A binder for the Mss4-like protein of Mesangiospermae faced a surface of mixed chemistry. The site, built from strands and their adjoining loops, set aspartate and glutamate carboxylates among aromatic rings, a proline and a methionine. Covering nonpolar groups is generally favorable, but taking water away from a carboxylate is costly unless a polar partner replaces it.

The target sequence was: MVNYMLYISGELENLTNFQPRGGVDDPDFTYYFKLKCENCGEVTEKETCVSLNETLPLPKKGTTNLIQKCKFCKREGTVTMIPGRGSPLTNDSSETGKYAPLMVFDCRGYEPLDFAFSSGWKAESMEGTKFEDIDLSGGDFAEYDEKGECPVMISNVRAMFKVVDLSKKNL

The starting minibinder, of 79 residues, was: SMEKLFKQLRKDIQELLDKEFLTKSFREIFRKFLLNMRKDHNYNNFTKEEKEKVQDALPDIYKDFKAEYERREKELGLQ

All structures and binding outcomes described here were computed, and none was measured.

In the starting model, the binder's second helix laid Leu34 against target Glu143, Tyr144 and Pro151, while its arginines paired with target Asp140 and Glu143. The following loop reached target Glu11, Glu13, Met153 and Ser155, and the third helix ran past target Pro151 to Glu146. Each design was made from the best so far, the incumbent, and compared with it. Residues below belong to the binder unless assigned to the target.

With R27N/K66P, the predicted hold of the binder on the target loosened. Arg27 had formed a salt bridge with target Glu143, and Lys66 another with target Glu146. The variant could not be placed reliably, but both substitutions removed a positive charge facing an acid, and proline may also have disturbed the third helix.

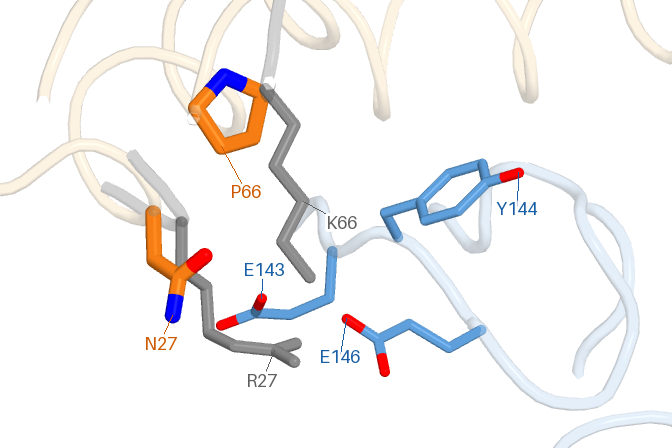
R27N/K66P is shown near target Glu143, Tyr144 and Glu146, with old side chains gray, new ones orange and target residues blue. Throughout, dashed lines are the polar contacts of just the one model drawn; only those that persist from model to model count as bonds in the text.

In silico, L34F/K39I greatly lowered affinity for the target. Leu34 had rested on target Glu143, Tyr144 and Pro151, whereas Lys39 only grazed target Asp140. No dependable arrangement emerged. A phenyl ring may have been too bulky for the leucine's place, although the lost charge could also have mattered.

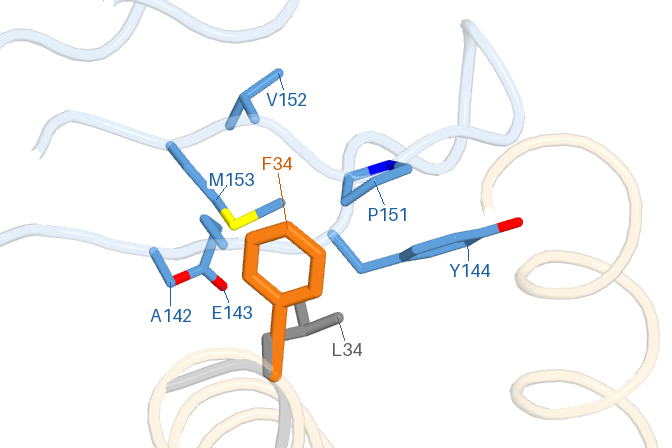
L34F is overlaid on the earlier design's pose, beside target Glu143, Tyr144, Pro151 and Met153.

According to the calculation, L35S/Q55N appeared to compromise binding. Leu35 had covered target Asp140, Phe141 and Ala142, and Gln55 had hydrogen-bonded to target Asn14 while touching Pro151. The new geometry was uncertain, but serine offered little nonpolar surface, and asparagine carried its amide on a shorter arm.

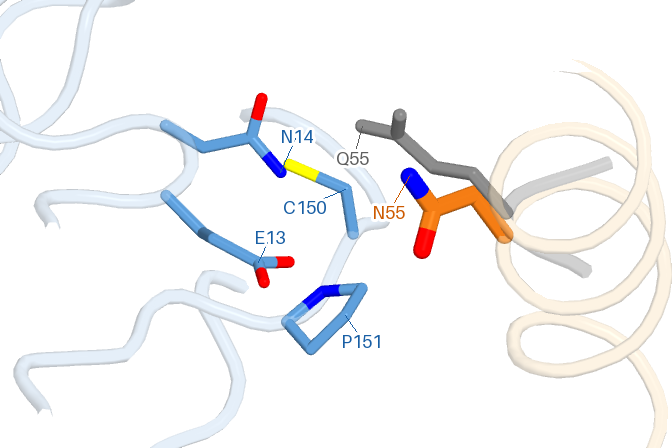
Q55N is shown with target Glu13, Asn14, Cys150 and Pro151.

Following F30M/P59A, the binder was predicted to bind much more strongly. Met30, in the second helix, kept the contact that phenylalanine had made with target Tyr144. In the third helix, Pro59 had leaned on target Glu149, whereas Ala59 only brushed that residue and target Tyr144. Elsewhere, Arg38 traded packing against target Asp140 for Met153 while keeping its salt bridge, and Lys51 settled against target Glu13. Hydrogen bonds from Tyr43 to target Glu13 and from Gln55 to target Asn14 disappeared.

These exchanges did not obviously explain so large a gain. Alanine may have restored backbone hydrogen bonding in the helix, or flexible methionine may have fitted better, but neither substitution was tested alone. Both were carried forward in the new incumbent.

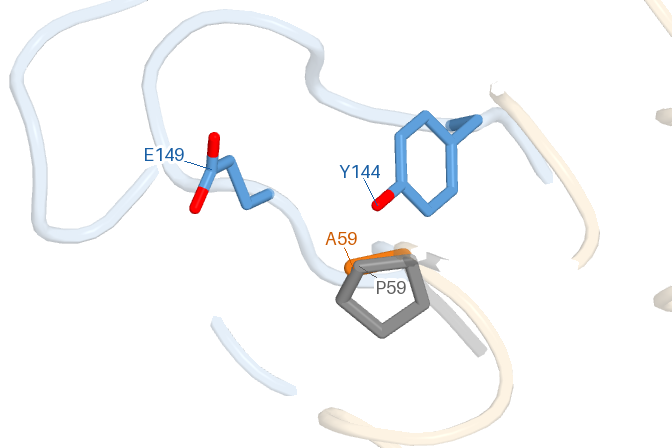
P59A is shown with target Tyr144 and Glu149.

With L34F/R38H, the modelled complex seemed far more loosely bound. Phe34 touched the same residues as leucine, but His38 retained only target Met153, giving up Ser155 and the salt bridge to Asp140. Although Arg31 gained a hydrogen bond to the backbone of target Ala142, Met30, Tyr43 and Gln55 all lost packing. Histidine, short and mostly neutral, was probably a poor replacement for arginine, and the phenyl ring may have displaced its neighbors.

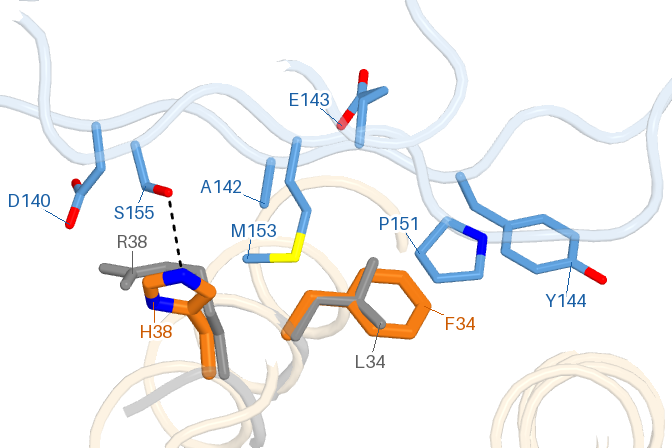
L34F/R38H is shown with target Asp140, Glu143, Tyr144, Pro151, Met153 and Ser155.

Predicted binding by the R38M/Y62F variant trailed that of the incumbent by a wide margin. Met38 lay against target Asp140 and Met153 without a salt bridge, and Phe62, in the third helix, lay against target Tyr144 and Glu146 without the tyrosine's hydrogen bond. Tyr43 regained its bond to target Glu13, but Asn44 lost one to target Glu11 and Leu35 lost packing. Both substitutions covered a carboxylate while withdrawing its polar partner, a likely source of the penalty.

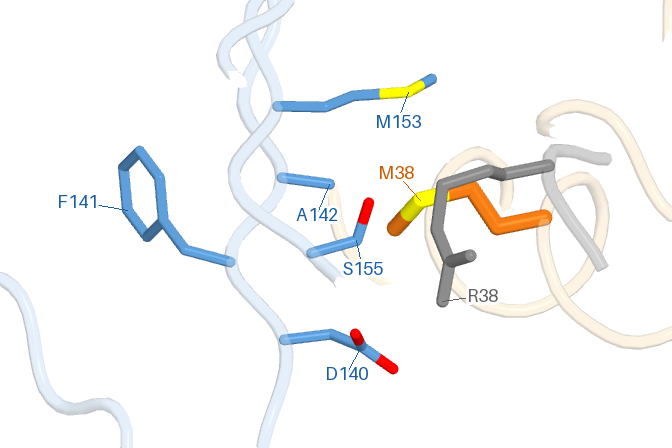
R38M is shown with target Asp140, Met153 and Ser155.

With R31H/A59L, the computed grip on the target slackened sharply. Both original side chains had made only glancing contact. His31, in the second helix, now hydrogen-bonded to the backbone of target Ala142, and Leu59 pressed on target Glu149, while Lys51 lost its packing against target Glu13. The contacts explained little, though removing a positive charge near an acidic surface may have contributed.

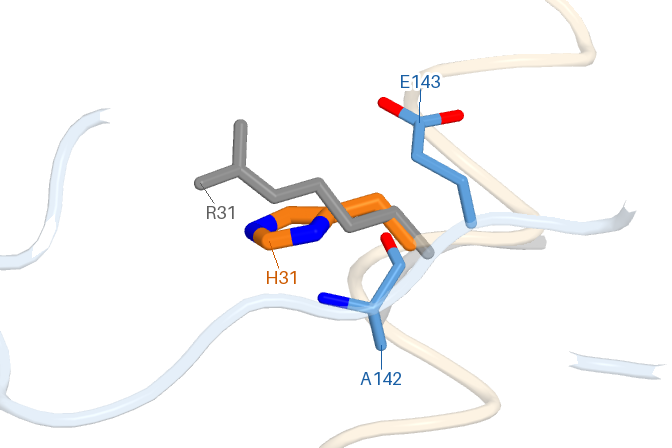
R31H is shown with target Ala142 and Glu143.

R27L/Y43K was expected, in silico, to lower affinity substantially. Leu27 lost the arginine's salt bridge to target Glu143 and found no lasting replacement. In the loop, Tyr43 had lain across target Glu13 and Met153, whereas Lys43 merely skimmed target Glu11 and Glu13. Arg38 also lost its bridge to target Asp140. A new positive charge near acids apparently could not make up for these specific interactions.

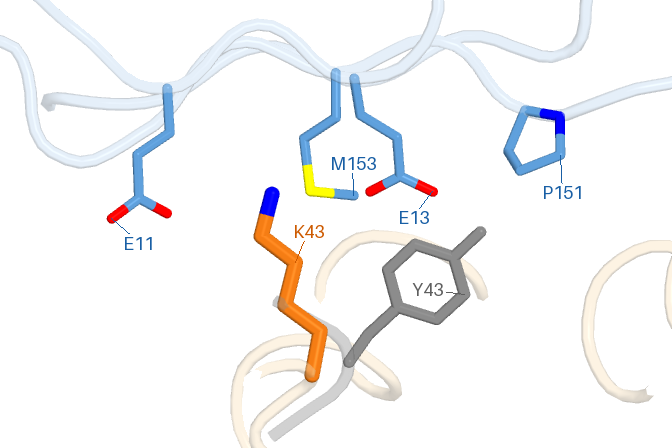
Y43K is shown with target Glu11, Glu13, Pro151 and Met153.

By the calculation, L58P/K66H appeared to compromise binding severely. Leu58 had sat on target Pro151, and Lys66 had paired with target Glu146. The binding mode was unresolved. Proline plausibly distorted the third helix, and histidine would have offered a much less dependable charge.

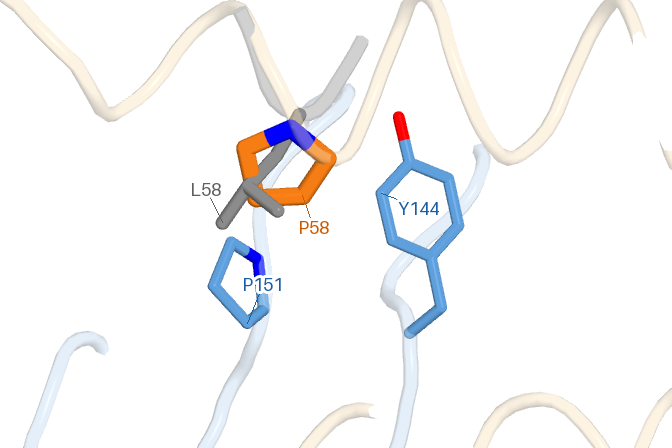
L58P is shown with target Tyr144 and Pro151.

Following L34E/A59P, the binder was predicted to bind far more weakly, and its position on the target became uncertain. Glutamate put a negative charge where leucine had met target Glu143, Tyr144 and Pro151, inviting repulsion and a desolvation cost. The return of proline at position 59 also undid one of the incumbent's substitutions.

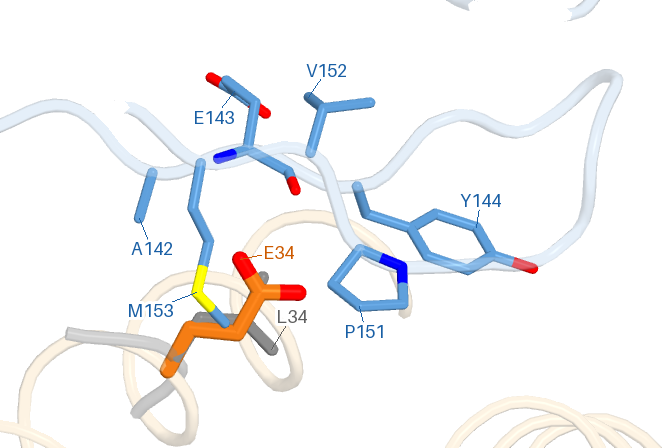
L34E is shown with target Glu143, Tyr144, Pro151 and Met153.

With R27E/R31Y, the computed complex seemed much less tightly bound. No trustworthy structure was obtained. Arg27 had bridged to target Glu143, with Arg31 lying loosely nearby, so replacing them probably turned local attraction into repulsion.

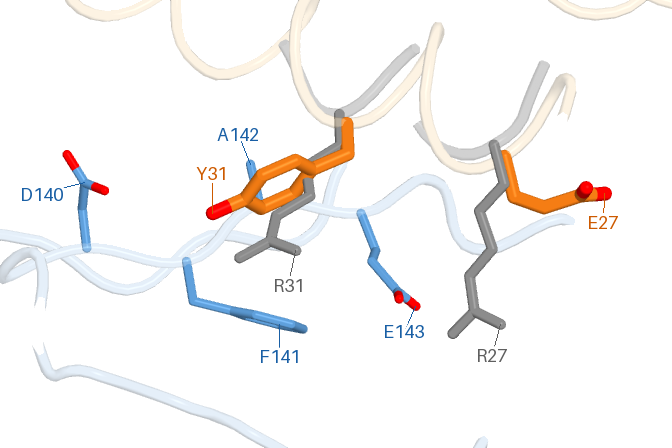
R27E/R31Y is shown with target Asp140, Phe141, Ala142 and Glu143.

Modelled binding by the R38Y/K66R variant fell far short of the incumbent's. Tyr38 kept contact with target Met153 and Ser155, even hydrogen-bonding to the serine, but the bridge to target Asp140 was gone. Arg66, although still positive, scarcely reached target Glu146. The lost ion pairs seemingly outweighed the added hydrogen bond.

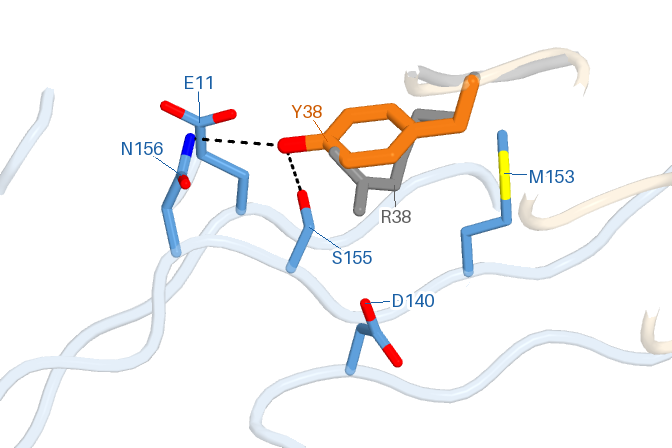
R38Y is shown with target Asp140, Met153 and Ser155.

With L34F/L58I, the predicted hold on the target loosened greatly. Phe34 retained the leucine's partners, and Ile58 touched target Tyr144 as well as Pro151. Despite gains at Arg31 and Tyr43, Met30 left target Tyr144, Leu35 left target Phe141, and Gln55 left target Pro151. The losses at Met30 and Gln55 echoed those with L34F/R38H, suggesting that the ring crowded the interface, although isoleucine could have shared the blame.

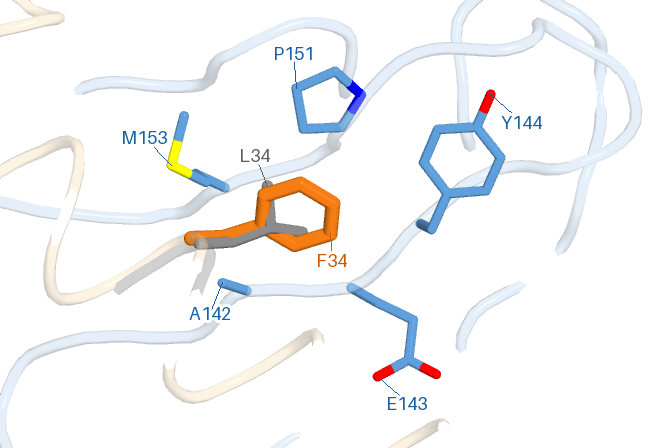
L34F is shown with target Ala142, Glu143, Tyr144, Pro151 and Met153.

In silico, L34K/N44R reduced affinity steeply and left no reliable bound structure. Lysine might have complemented target Glu143, but it also brought charge to the nonpolar faces of target Tyr144 and Pro151. In the loop, the much longer arginine may have been unable to reproduce the hydrogen bonds from Asn44 to target Glu11 and Ser155.

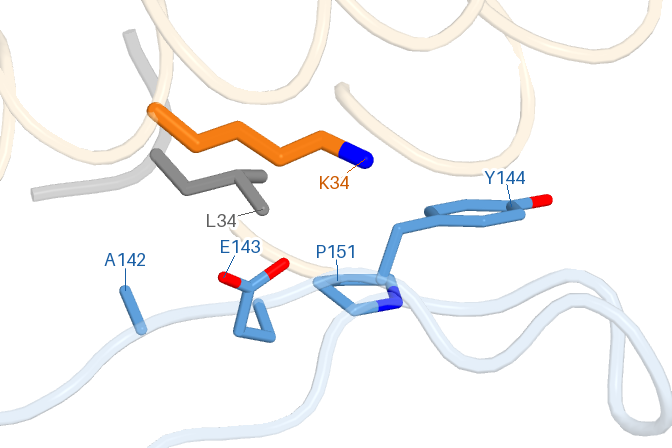
L34K is shown with target Ala142, Glu143, Tyr144 and Pro151.

As modelled, Y62F/K66P appeared to impair binding heavily. Phe62 stayed against target Tyr144 and Glu146 but could not hydrogen-bond to the acid, and Pro66 made no persistent contact. Target Glu146 thus lost its polar partners. Met30 and Leu34 also lost packing, perhaps because a distorted helix shifted the interface.

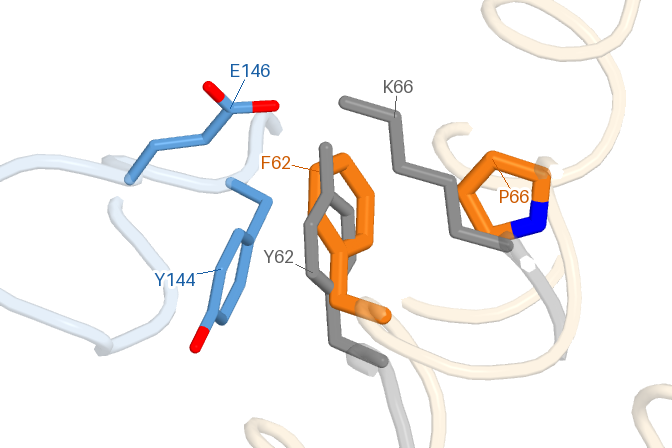
Y62F/K66P is shown with target Tyr144 and Glu146.

Following L58Y/A59V, the binder was expected to bind much more weakly. Its placement was too doubtful for new contacts to be assigned. Tyrosine may have overfilled the leucine's space on target Pro151, and valine, replacing an alanine near target Glu149, was less suited to a helix.

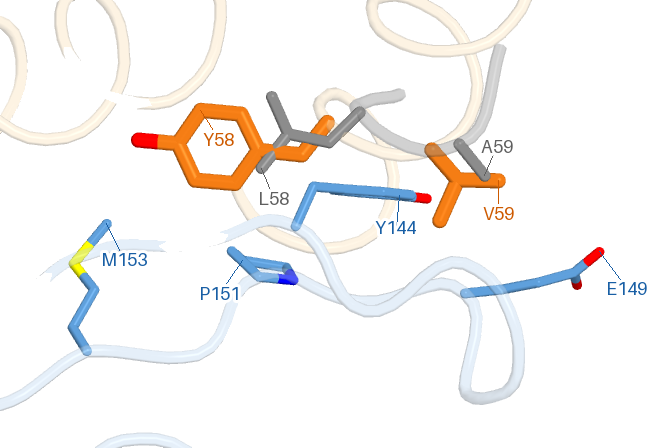
L58Y/A59V is shown with target Tyr144, Glu149, Pro151 and Met153.

With K51R/L58Y, the predicted complex seemed far looser, and its geometry was again unsettled. Lys51, in the third helix, had formed a salt bridge with target Glu13, and arginine preserved the charge. Suspicion therefore fell on the recurring tyrosine beside target Pro151, though its effect was not isolated.

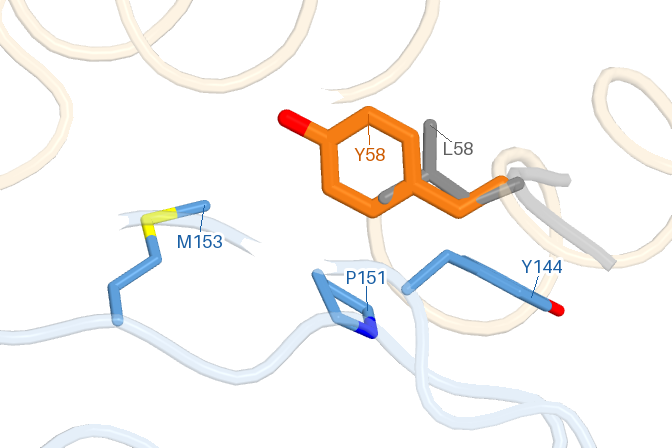
L58Y is shown with target Tyr144, Pro151 and Met153.

Computed binding by the I13A/Q55D variant surpassed that of the incumbent. Position 13, in the binder's first helix, made no sustained target contact before or after. Gln55 had rested on target Cys150 and Pro151, whereas Asp55 kept the proline contact and hydrogen-bonded to target Asn14. A carboxylate accepting a bond from that amide was a plausible source of the gain, but an indirect effect of Ala13 could not be excluded. Both substitutions were retained.

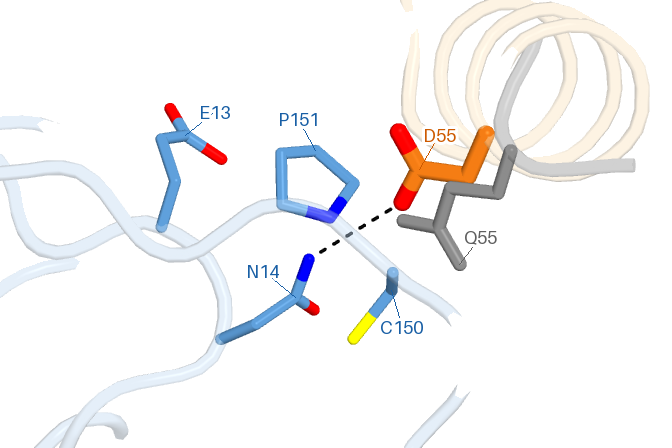
Q55D is shown with target Glu13, Asn14, Cys150 and Pro151.

The best design overall thus carried I13A/F30M/Q55D/P59A. It had a confidently modelled interface and was predicted to bind far better than the starting design.

Its sequence was: SMEKLFKQLRKDAQELLDKEFLTKSFREIMRKFLLNMRKDHNYNNFTKEEKEKVDDALADIYKDFKAEYERREKELGLQ

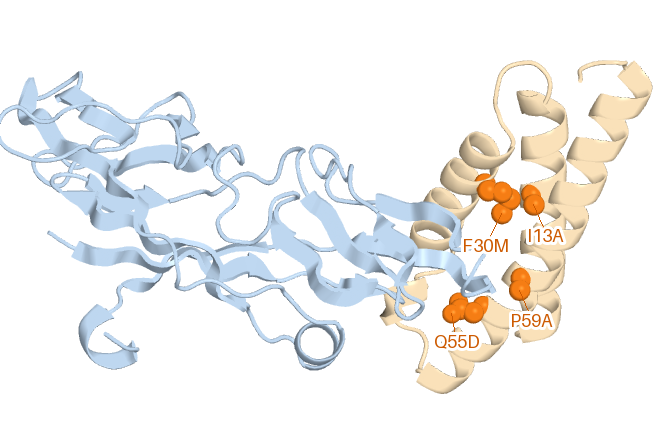
The whole final complex is shown with the target pale blue, the binder pale orange and the side chains changed from the start as orange spheres.

The predictions favored an aliphatic center surrounded by well-placed polar partners, although the paired substitutions left individual contributions inferred. Leu34 and Leu58 covered target Pro151, Leu35 covered target Phe141 and Ala142, and Met37 and Tyr43 met target Met153. Around them, positive side chains answered the acids: Arg27 and Arg31 at target Glu143, Arg38 and Lys39 at target Asp140, Lys51 at target Glu13, and Lys66 at target Glu146. Hydrogen bonds joined Asn44 to target Glu11 and Ser155, Asp55 to target Asn14, and Tyr62 to target Glu146. Methionine at 30 together with alanine at 59 was also preferred. The predictions disfavored designs with aromatic bulk at 34 or 58, charge at 34, proline in the third helix, or a target carboxylate deprived of its partner.